A helical minibinder meets a BON domain, one step at a time

The starting design is a 94-residue minibinder with three helices, two of which lie against the target, a BON domain-containing protein from a Caldilineaceae bacterium. Every structure and outcome here comes from computer prediction, and none has been measured at the bench.

Target sequence, which may be one domain of the protein: MRIPFLTKRFNDNALDQCVMVSLESDGLIDVTRLAIKSDNGVITIAGRTRNVFEKKRVGNVAQQGLDAAGLRFQQIVDRIVIE

Starting binder: HHESAAEARRRRRREAQIAFMRDFLEEQGRRIEELERRGSADLRREIDELRAMLDEIRDHRLEKAATGGDEGIREIYDMLGELYERIERVARRA

Predicted starting complex, target first:
Amino acid sequence: MRIPFLTKRFNDNALDQCVMVSLESDGLIDVTRLAIKSDNGVITIAGRTRNVFEKKRVGNVAQQGLDAAGLRFQQIVDRIVIE
Amino acid sequence: HHESAAEARRRRRREAQIAFMRDFLEEQGRRIEELERRGSADLRREIDELRAMLDEIRDHRLEKAATGGDEGIREIYDMLGELYERIERVARRA
Repeated sequence: MRIPFLTKRFNDNALDQCVMVSLESDGLIDVTRLAIKSDNGVITIAGRTRNVFEKKRVGNVAQQGLDAAGLRFQQIVDRIVIE
Repeated sequence: HHESAAEARRRRRREAQIAFMRDFLEEQGRRIEELERRGSADLRREIDELRAMLDEIRDHRLEKAATGGDEGIREIYDMLGELYERIERVARRA
């Protein structure tokens, strides 16, 4: 019996940890209202921010943290609502 | 006495936060300039108020945060969100 190539292209746990650590390290983002979930390199950030500026900052911090760690990923999906 | 590693990380983080805010303000400034060029006369007062708010954040609040304490920077976060929303409202009417 031949097993197909089931190679995981992305380390989703590392992506989740890197993003959460990066957001926590910022100090001004309220991470208690955010949830990060990665599935096959697609990183979804959901939850709530106070305004559009904080929503944009979350995306920037996540991107910069992933780039600094050299982690491969597909995309960041922003599902944040403003409250 | 010299800066600790933890203090250096905090300083770099603050510098990055302020740099991002300055870049965001530049973006909003370009949006206001576009409204100034194409906006009708009945929007002029509102557009002037957007410019005044941007200038206050850039020239006074952000400069104070860059040289002062942490407390002012969270207020700037809120002001930037409000500025963005006000520009959106004027843009929809233009």

From helix 1, the binder's Phe20, Met21 and Phe24 gather around the target's Phe53, joined by Tyr77 and Leu80 from helix 3. The binder's Gln17, Ile73, Arg74 and Tyr77 rest against a target loop residue, Leu28, while Tyr84 meets the target's Val52 and Lys56. Polar contacts complete the interface: the binder's Arg13, Gln17 and Arg74 hydrogen-bond to the target backbone at Ser25, Asp26 and Leu28 respectively, and its Asp78 forms a salt bridge with the target's Arg50.

Each step makes one or more replacements in the binder and is compared with the current lead, the best design up to that point.

Step 1. Q: Is the p.Glu85Arg variant predicted to be a stronger or weaker binder than the starting design? A: Neither, it is about on par. Glu85, on helix 3, only grazes the target's Val52, and the arginine finds no lasting partner. Reversing a charge probably matters little at a position so weakly engaged. The starting design remains the current lead.

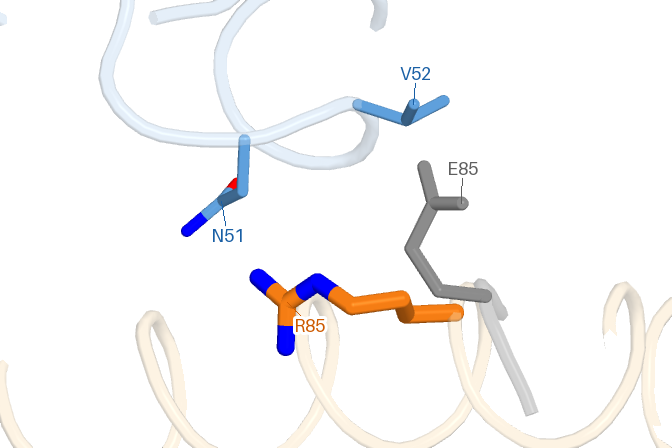
p.Glu85Arg near the target's Asn51 and Val52, with the old side chain in gray, the new one in orange and target residues in blue. These views use one predicted model apiece and draw its polar contacts as dashes; the text counts only contacts that most of the models share.

Step 2. Q: Is p.Phe20Gln likely to be harmful to binding? A: Yes, it is predicted to be very harmful. Phe20, on helix 1, lies against the target's Phe53, Lys56, Arg57 and Asn60. With glutamine there, the binder can no longer be placed on the target with confidence. A flat, nonpolar ring suits both a neighboring aromatic and the long carbon stems of lysine and arginine, and a flexible amide is presumably a poor substitute. Phe20 stays.

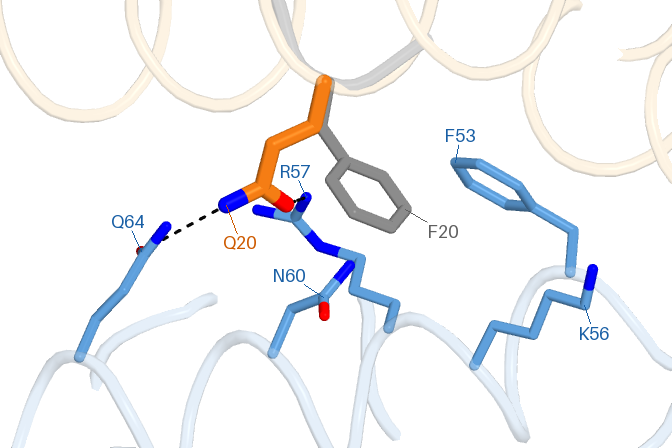
p.Phe20Gln with the target's Phe53, Lys56, Arg57, Asn60 and Gln64.

Step 3. Q: Should I expect p.Asp78Leu to boost binding? A: No, expect a decline. Asp78, on helix 3, pairs its negative charge with the target's Arg50, whereas leucine merely brushes that residue. The binder's Met21 also loses contact with the target's Phe53. The missing salt bridge is the simplest explanation, and the replacement is dropped.

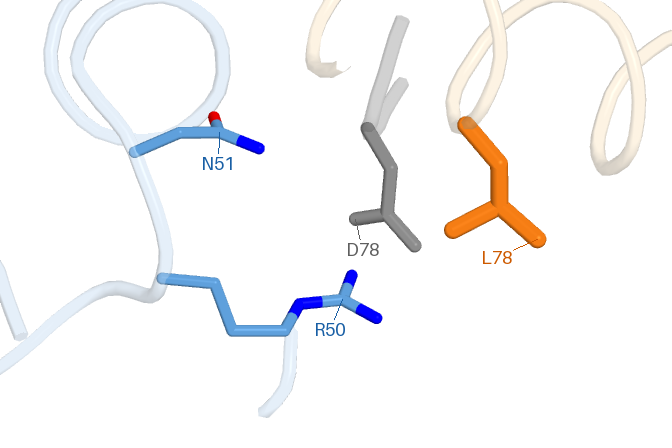
p.Asp78Leu with the target's Arg50 and Asn51.

Step 4. Q: Does p.Arg74Tyr improve predicted binding to the target? A: No, it makes it worse. Arg74, on helix 3, leans on the target's Leu28 and hydrogen-bonds to its backbone, but also sits near the like-charged Arg50. Tyrosine removes that potential repulsion, keeps the Leu28 contact and bonds to the backbone of the target's Gly27 instead. The exchange looks reasonable, so the contacts do not readily explain the decline. Arg74 is retained.

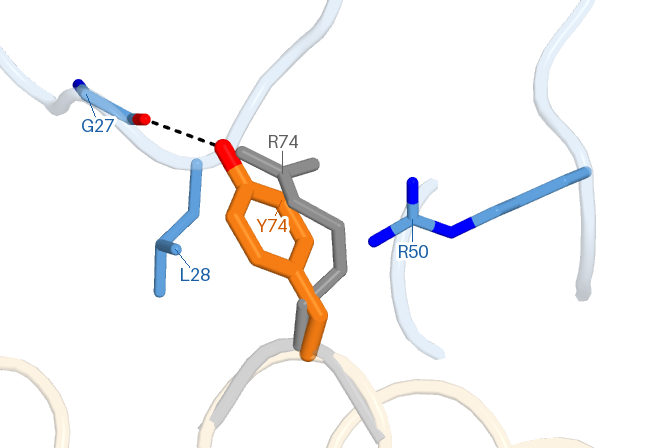
p.Arg74Tyr with the target's Gly27, Leu28 and Arg50.

Step 5. Q: Does p.Phe20Tyr compromise predicted recognition of the target? A: Yes, severely. Tyrosine adds only a hydroxyl to the helix 1 ring that sits among the target's Phe53, Lys56, Arg57 and Asn60, yet no reliable binding arrangement emerges. Together with the glutamine result, this suggests a snug site with little tolerance for a polar group, even on an aromatic ring. The current lead is unchanged.

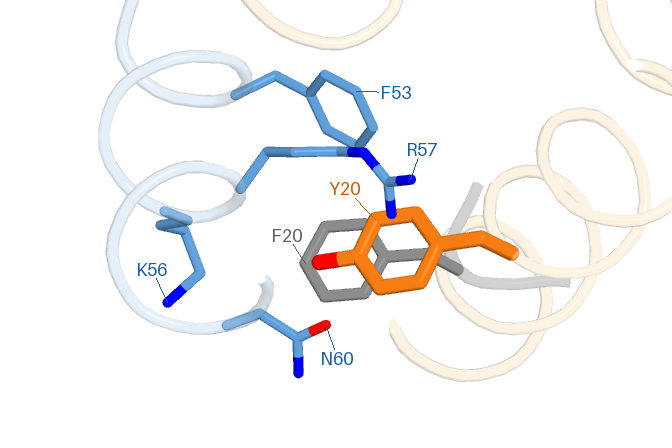
p.Phe20Tyr with the target's Phe53, Lys56, Arg57 and Asn60.

Step 6. Q: Is the p.Phe24Val variant predicted to bind more strongly or more weakly than the current lead? A: Much more weakly. Phe24, one turn along helix 1 from Phe20, covers the target's Phe53 and Lys56. The valine variant has no dependable position on the target. Valine is nonpolar too, but probably too short to span the gap, and its branching near the backbone is less comfortable in a helix. Phe24 stays.

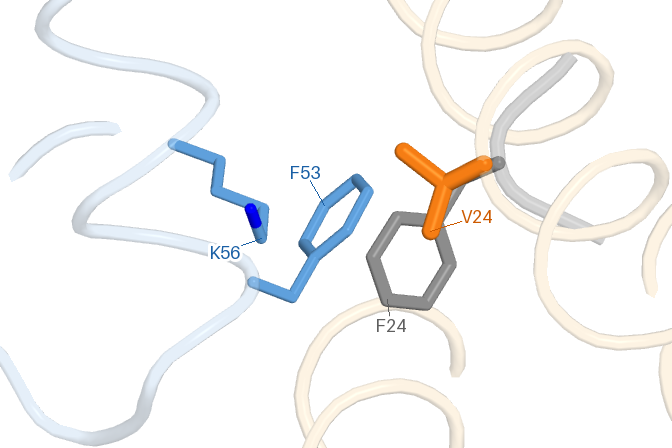
p.Phe24Val, overlaid on the earlier design's pose, with the target's Phe53 and Lys56.

Step 7. Q: Is p.Ala66Arg likely to be harmful to binding? A: No, it is likely beneficial. Position 66 is on helix 2, and neither residue there makes sustained contact with the target. The differences appear elsewhere: the binder's Asp70 now meets the target's Leu28 as Gln17 leaves it, and Tyr77 reaches the target's Arg57. The binder's Arg74 is no longer close to the target's Arg50, although Asp78 comes near the like-charged Glu54. Any benefit seems indirect, perhaps a small shift in how the helices settle. This variant becomes the current lead.

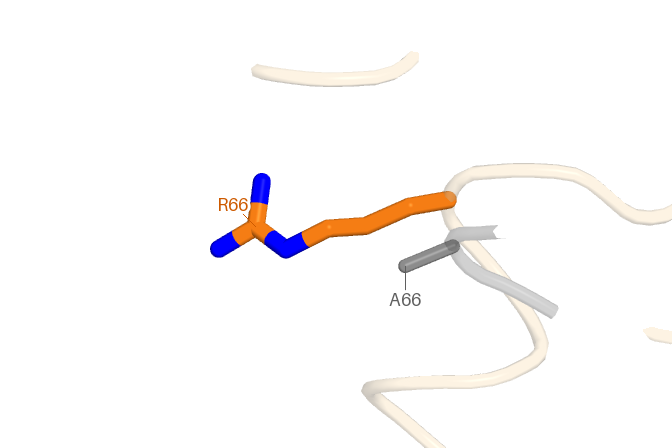
p.Ala66Arg, with no target residue near enough to be drawn.

Step 8. Q: Should I expect p.Glu33Arg to boost binding? A: No, expect little change. Glu33 lies on helix 1 away from the interface, and arginine does not engage the target either. Both are charged residues that sit well in a helix, which may be all this position asks. The replacement is not carried forward.

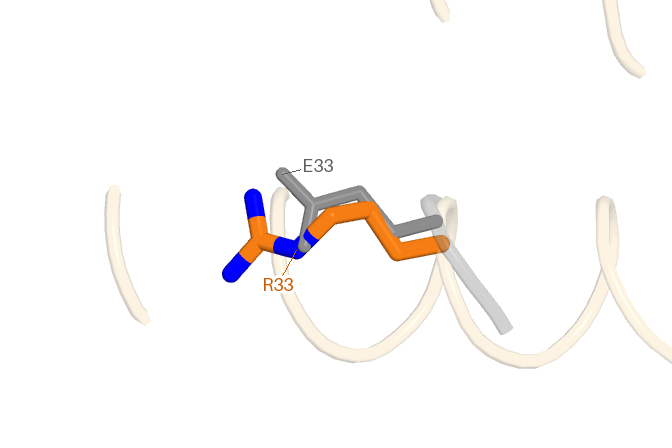
p.Glu33Arg, with no target residue within drawing range.

Step 9. Q: Does p.Asp78Thr improve predicted binding to the target? A: No, it makes it worse. Threonine takes Asp78's negative charge away from the target's Glu54, but gives up the salt bridge to Arg50 and only skims Arg50 and Asn51. The binder's Arg13 also loses its hydrogen bond to the backbone of the target's Ser25. Since both leucine and threonine fall short, the charge pairing appears to be worth more than relief from the repulsion. Asp78 stays.

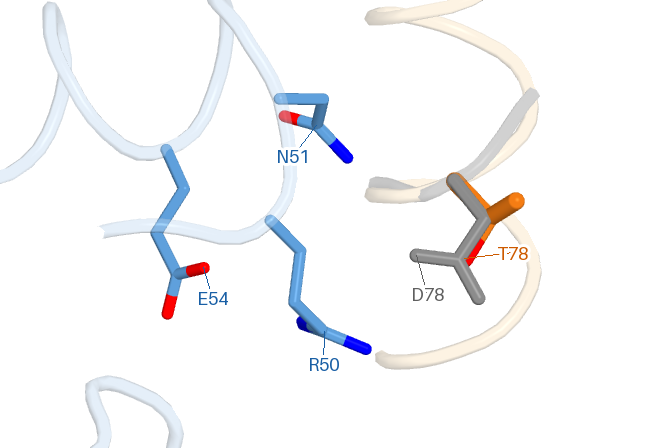
p.Asp78Thr with the target's Arg50, Asn51 and Glu54.

Step 10. Q: Does p.Tyr77Phe/p.Asp78Glu compromise predicted recognition of the target? A: Yes, greatly. On helix 3, Phe77 keeps the tyrosine's contacts with the target's Leu28, Phe53 and Arg57 and adds Glu54. Glu78 preserves the negative charge but loses the bridge to the target's Arg50, so the longer side chain may put that charge in the wrong place. Elsewhere, the binder's Gln17 takes over from Asp70 at Leu28, and its Glu27 forms a salt bridge with the target's Lys56. Neither replacement is tried alone, so the decline cannot be assigned to one of them. Both are dropped.

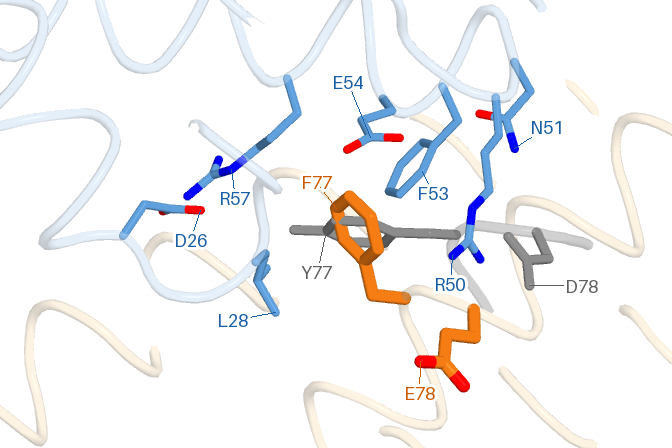
p.Tyr77Phe/p.Asp78Glu with target residues including Leu28, Arg50, Phe53, Glu54 and Arg57.

Step 11. Q: Is the p.Phe20Leu/p.Gly81Ala variant predicted to be a stronger or weaker binder than the current lead? A: Far weaker. Leucine removes the helix 1 ring that faces the target's Phe53, Lys56, Arg57 and Asn60. Alanine adds a methyl group on helix 3, where Gly81 just brushes the target's Asn51 and Phe53. The model finds no convincing complex. Losing the ring would fit the earlier results at position 20, but crowding at position 81 could also contribute. Neither replacement is kept.

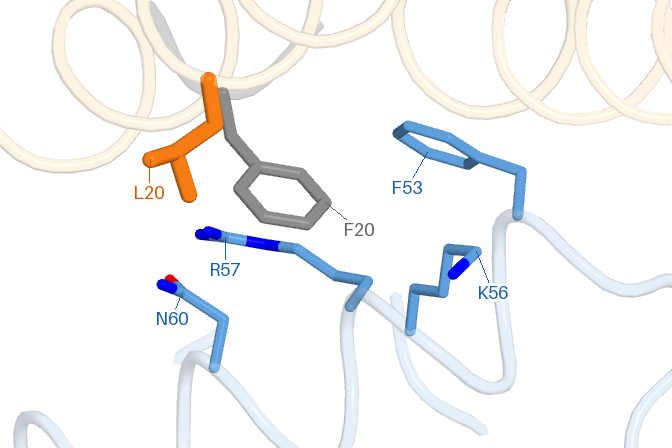
p.Phe20Leu, overlaid on the earlier design's pose, with the target's Phe53, Lys56, Arg57 and Asn60.

Step 12. Q: Is p.Tyr77Trp likely to be harmful to binding? A: Yes, likely very harmful. Tyr77 reaches from helix 3 to the target's Leu28, Phe53 and Arg57, in the middle of the interface. With tryptophan, the docking becomes uncertain. Its fused rings may simply need more room than this site offers. The current lead holds.

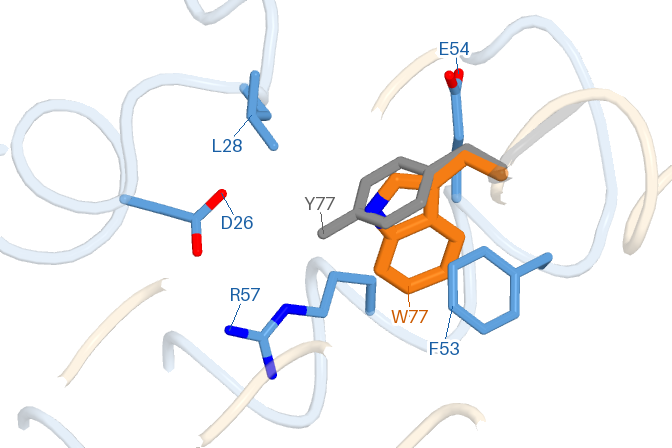
p.Tyr77Trp, overlaid on the earlier design's pose, with the target's Asp26, Leu28, Phe53, Glu54 and Arg57.

Step 13. Q: Should I expect p.Tyr84Leu to boost binding? A: No, expect a steep decline. Tyr84, on helix 3, rests against the target's Val52, and leucine touches both Val52 and Phe53. Elsewhere, the binder's Met21 leaves Phe53 and its Asp70 leaves Leu28, while Glu27 pairs with the target's Lys56 and Asp78 moves away from the target's Glu54. The broad ring may help seat the binder, though these mixed changes do not account for so large a drop. Tyr84 is retained.

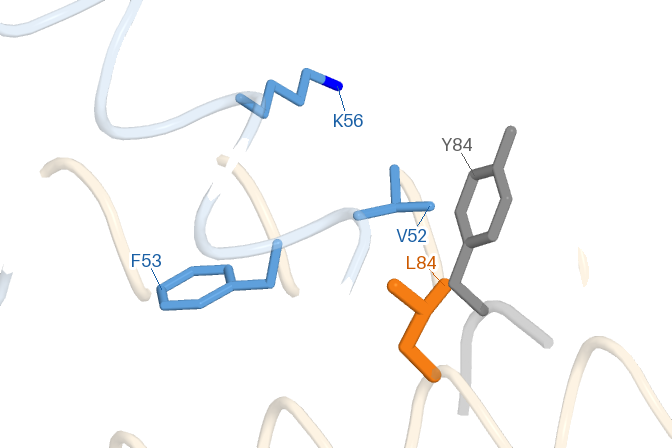
p.Tyr84Leu with the target's Val52, Phe53 and Lys56.

Step 14. Q: Does p.Asp42Ser improve predicted binding to the target? A: No, it is roughly neutral. Position 42 is on helix 2, where neither aspartate nor serine engages the target. The binder's Arg74 drifts back toward the target's Arg50, with no evident cost. The replacement is left behind.

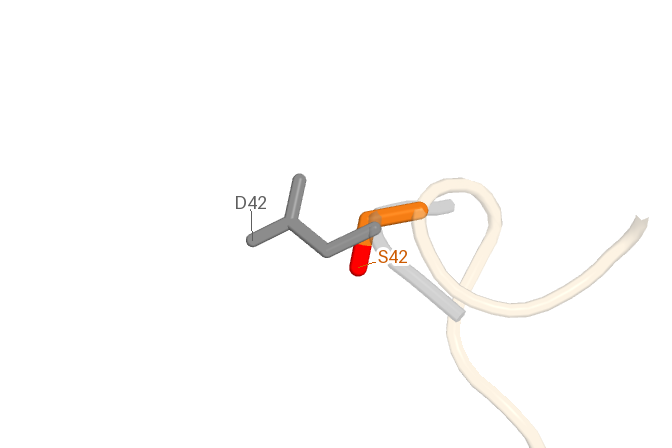
p.Asp42Ser, with no target residue close enough to show.

Step 15. Q: Does p.Tyr77Val compromise predicted recognition of the target? A: No, recognition improves. Valine keeps this helix 3 position against the target's Leu28 and Phe53, gives up Arg57, and gains a hydrogen bond from its own backbone to the target's Asn51. The binder's Gln17 and Met21 now meet Leu28, while Asp70 and Arg74 stop resting on it and Arg13 eases off the target's Asp26. A compact side chain may let helix 3 settle closer, which would also fit the poor showing of tryptophan. This variant becomes the current lead.

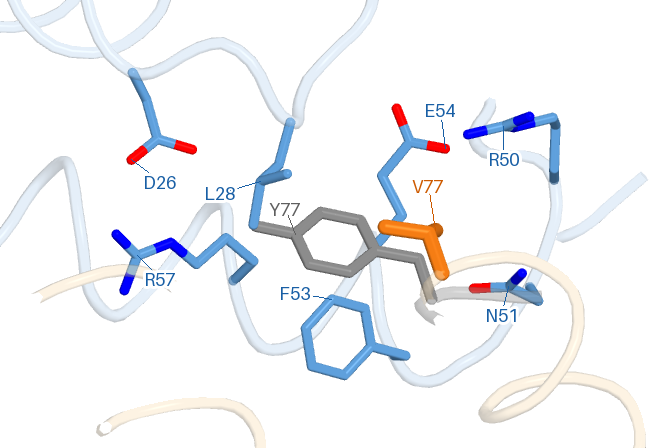
p.Tyr77Val with target residues including Leu28, Asn51, Phe53 and Arg57.

Step 16. Q: Is the p.Ala16Ser variant predicted to be a stronger or weaker binder than the current lead? A: Stronger. Ala16, on helix 1, makes only glancing contact with the target's Arg57, whereas serine hydrogen-bonds to it. The binder's Arg13 also returns to the target's Asp26, and Met21 leaves Leu28. The hydroxyl probably helps by giving the arginine a polar partner while adding very little bulk. Ser16 joins the current lead.

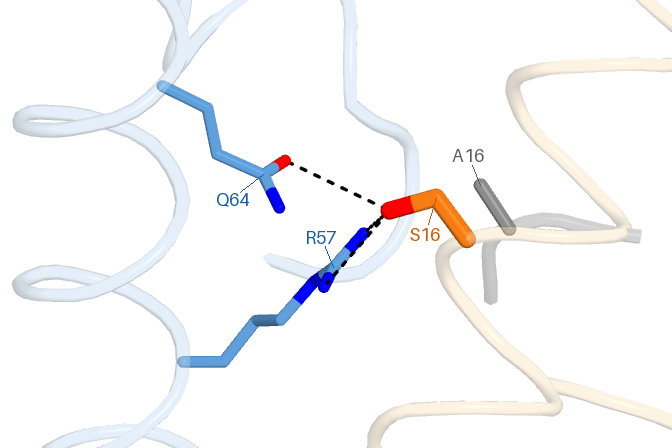
p.Ala16Ser with the target's Arg57 and Gln64.

Step 17. Q: Is p.Glu85Arg/p.Val90Ala likely to be harmful to binding? A: No, it is likely beneficial. Both positions are on helix 3, and neither holds a contact with the target before or after. The binder's Val77 gains contact with the target's Glu54 and loses its backbone bond to Asn51, which does little to explain the gain. Alanine favors helices more than valine does, and p.Glu85Arg alone is neutral in step 1. That test uses an earlier design, however, so the credit stays with the pair. Both are carried forward.

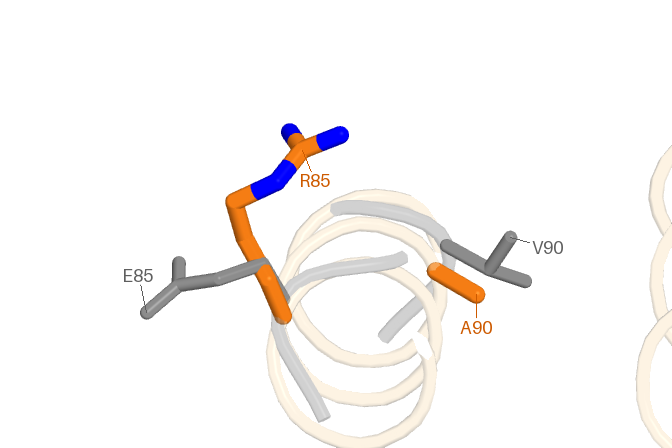
p.Glu85Arg/p.Val90Ala, with no target residue near enough to appear.

The best design overall is the one from step 17, carrying p.Ala16Ser/p.Ala66Arg/p.Tyr77Val/p.Glu85Arg/p.Val90Ala. It is predicted to bind far better than the starting design, and its interface is modelled with confidence.

Final binder: HHESAAEARRRRRRESQIAFMRDFLEEQGRRIEELERRGSADLRREIDELRAMLDEIRDHRLEKARTGGDEGIREIVDMLGELYRRIERAARRA

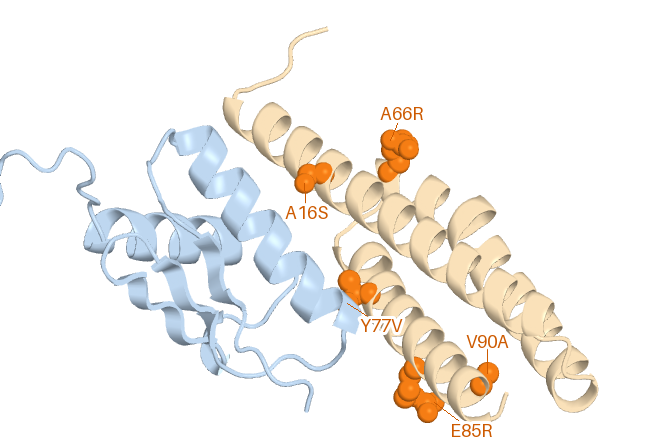
The whole final complex, with the target in pale blue, the binder in pale orange and the side chains that differ from the start as orange spheres.

So what does this target want from a binder? Above all, the predictions favor a nonpolar cradle around the target's Phe53, built from the binder's Phe20, Met21, Phe24, Val77 and Leu80. They favor phenylalanine at positions 20 and 24, where the rings also cover the target's Lys56, and tyrosine at 84 against the target's Val52. Position 77 does best with compact valine, which joins Gln17 and Ile73 around the target's Leu28.

Around that core, the predictions favor well-placed polar groups: Ser16 bonding to the target's Arg57, Gln17 to Asp26, and Arg74 to the backbone of Gly27. Aspartate is preferred at binder position 78, although its early salt bridge to the target's Arg50 is not among the final design's main contacts.

The changes to avoid, on these predictions, are polar groups at binder position 20, valine at 24, leucine at 84, extra bulk at 77, tyrosine at 74 and uncharged residues at 78. Positions away from the target can be neutral, as at 33 and 42, or helpful, as with Arg66 and the Arg85/Ala90 pair, but those modelled gains are indirect and offer less of a rule to reuse.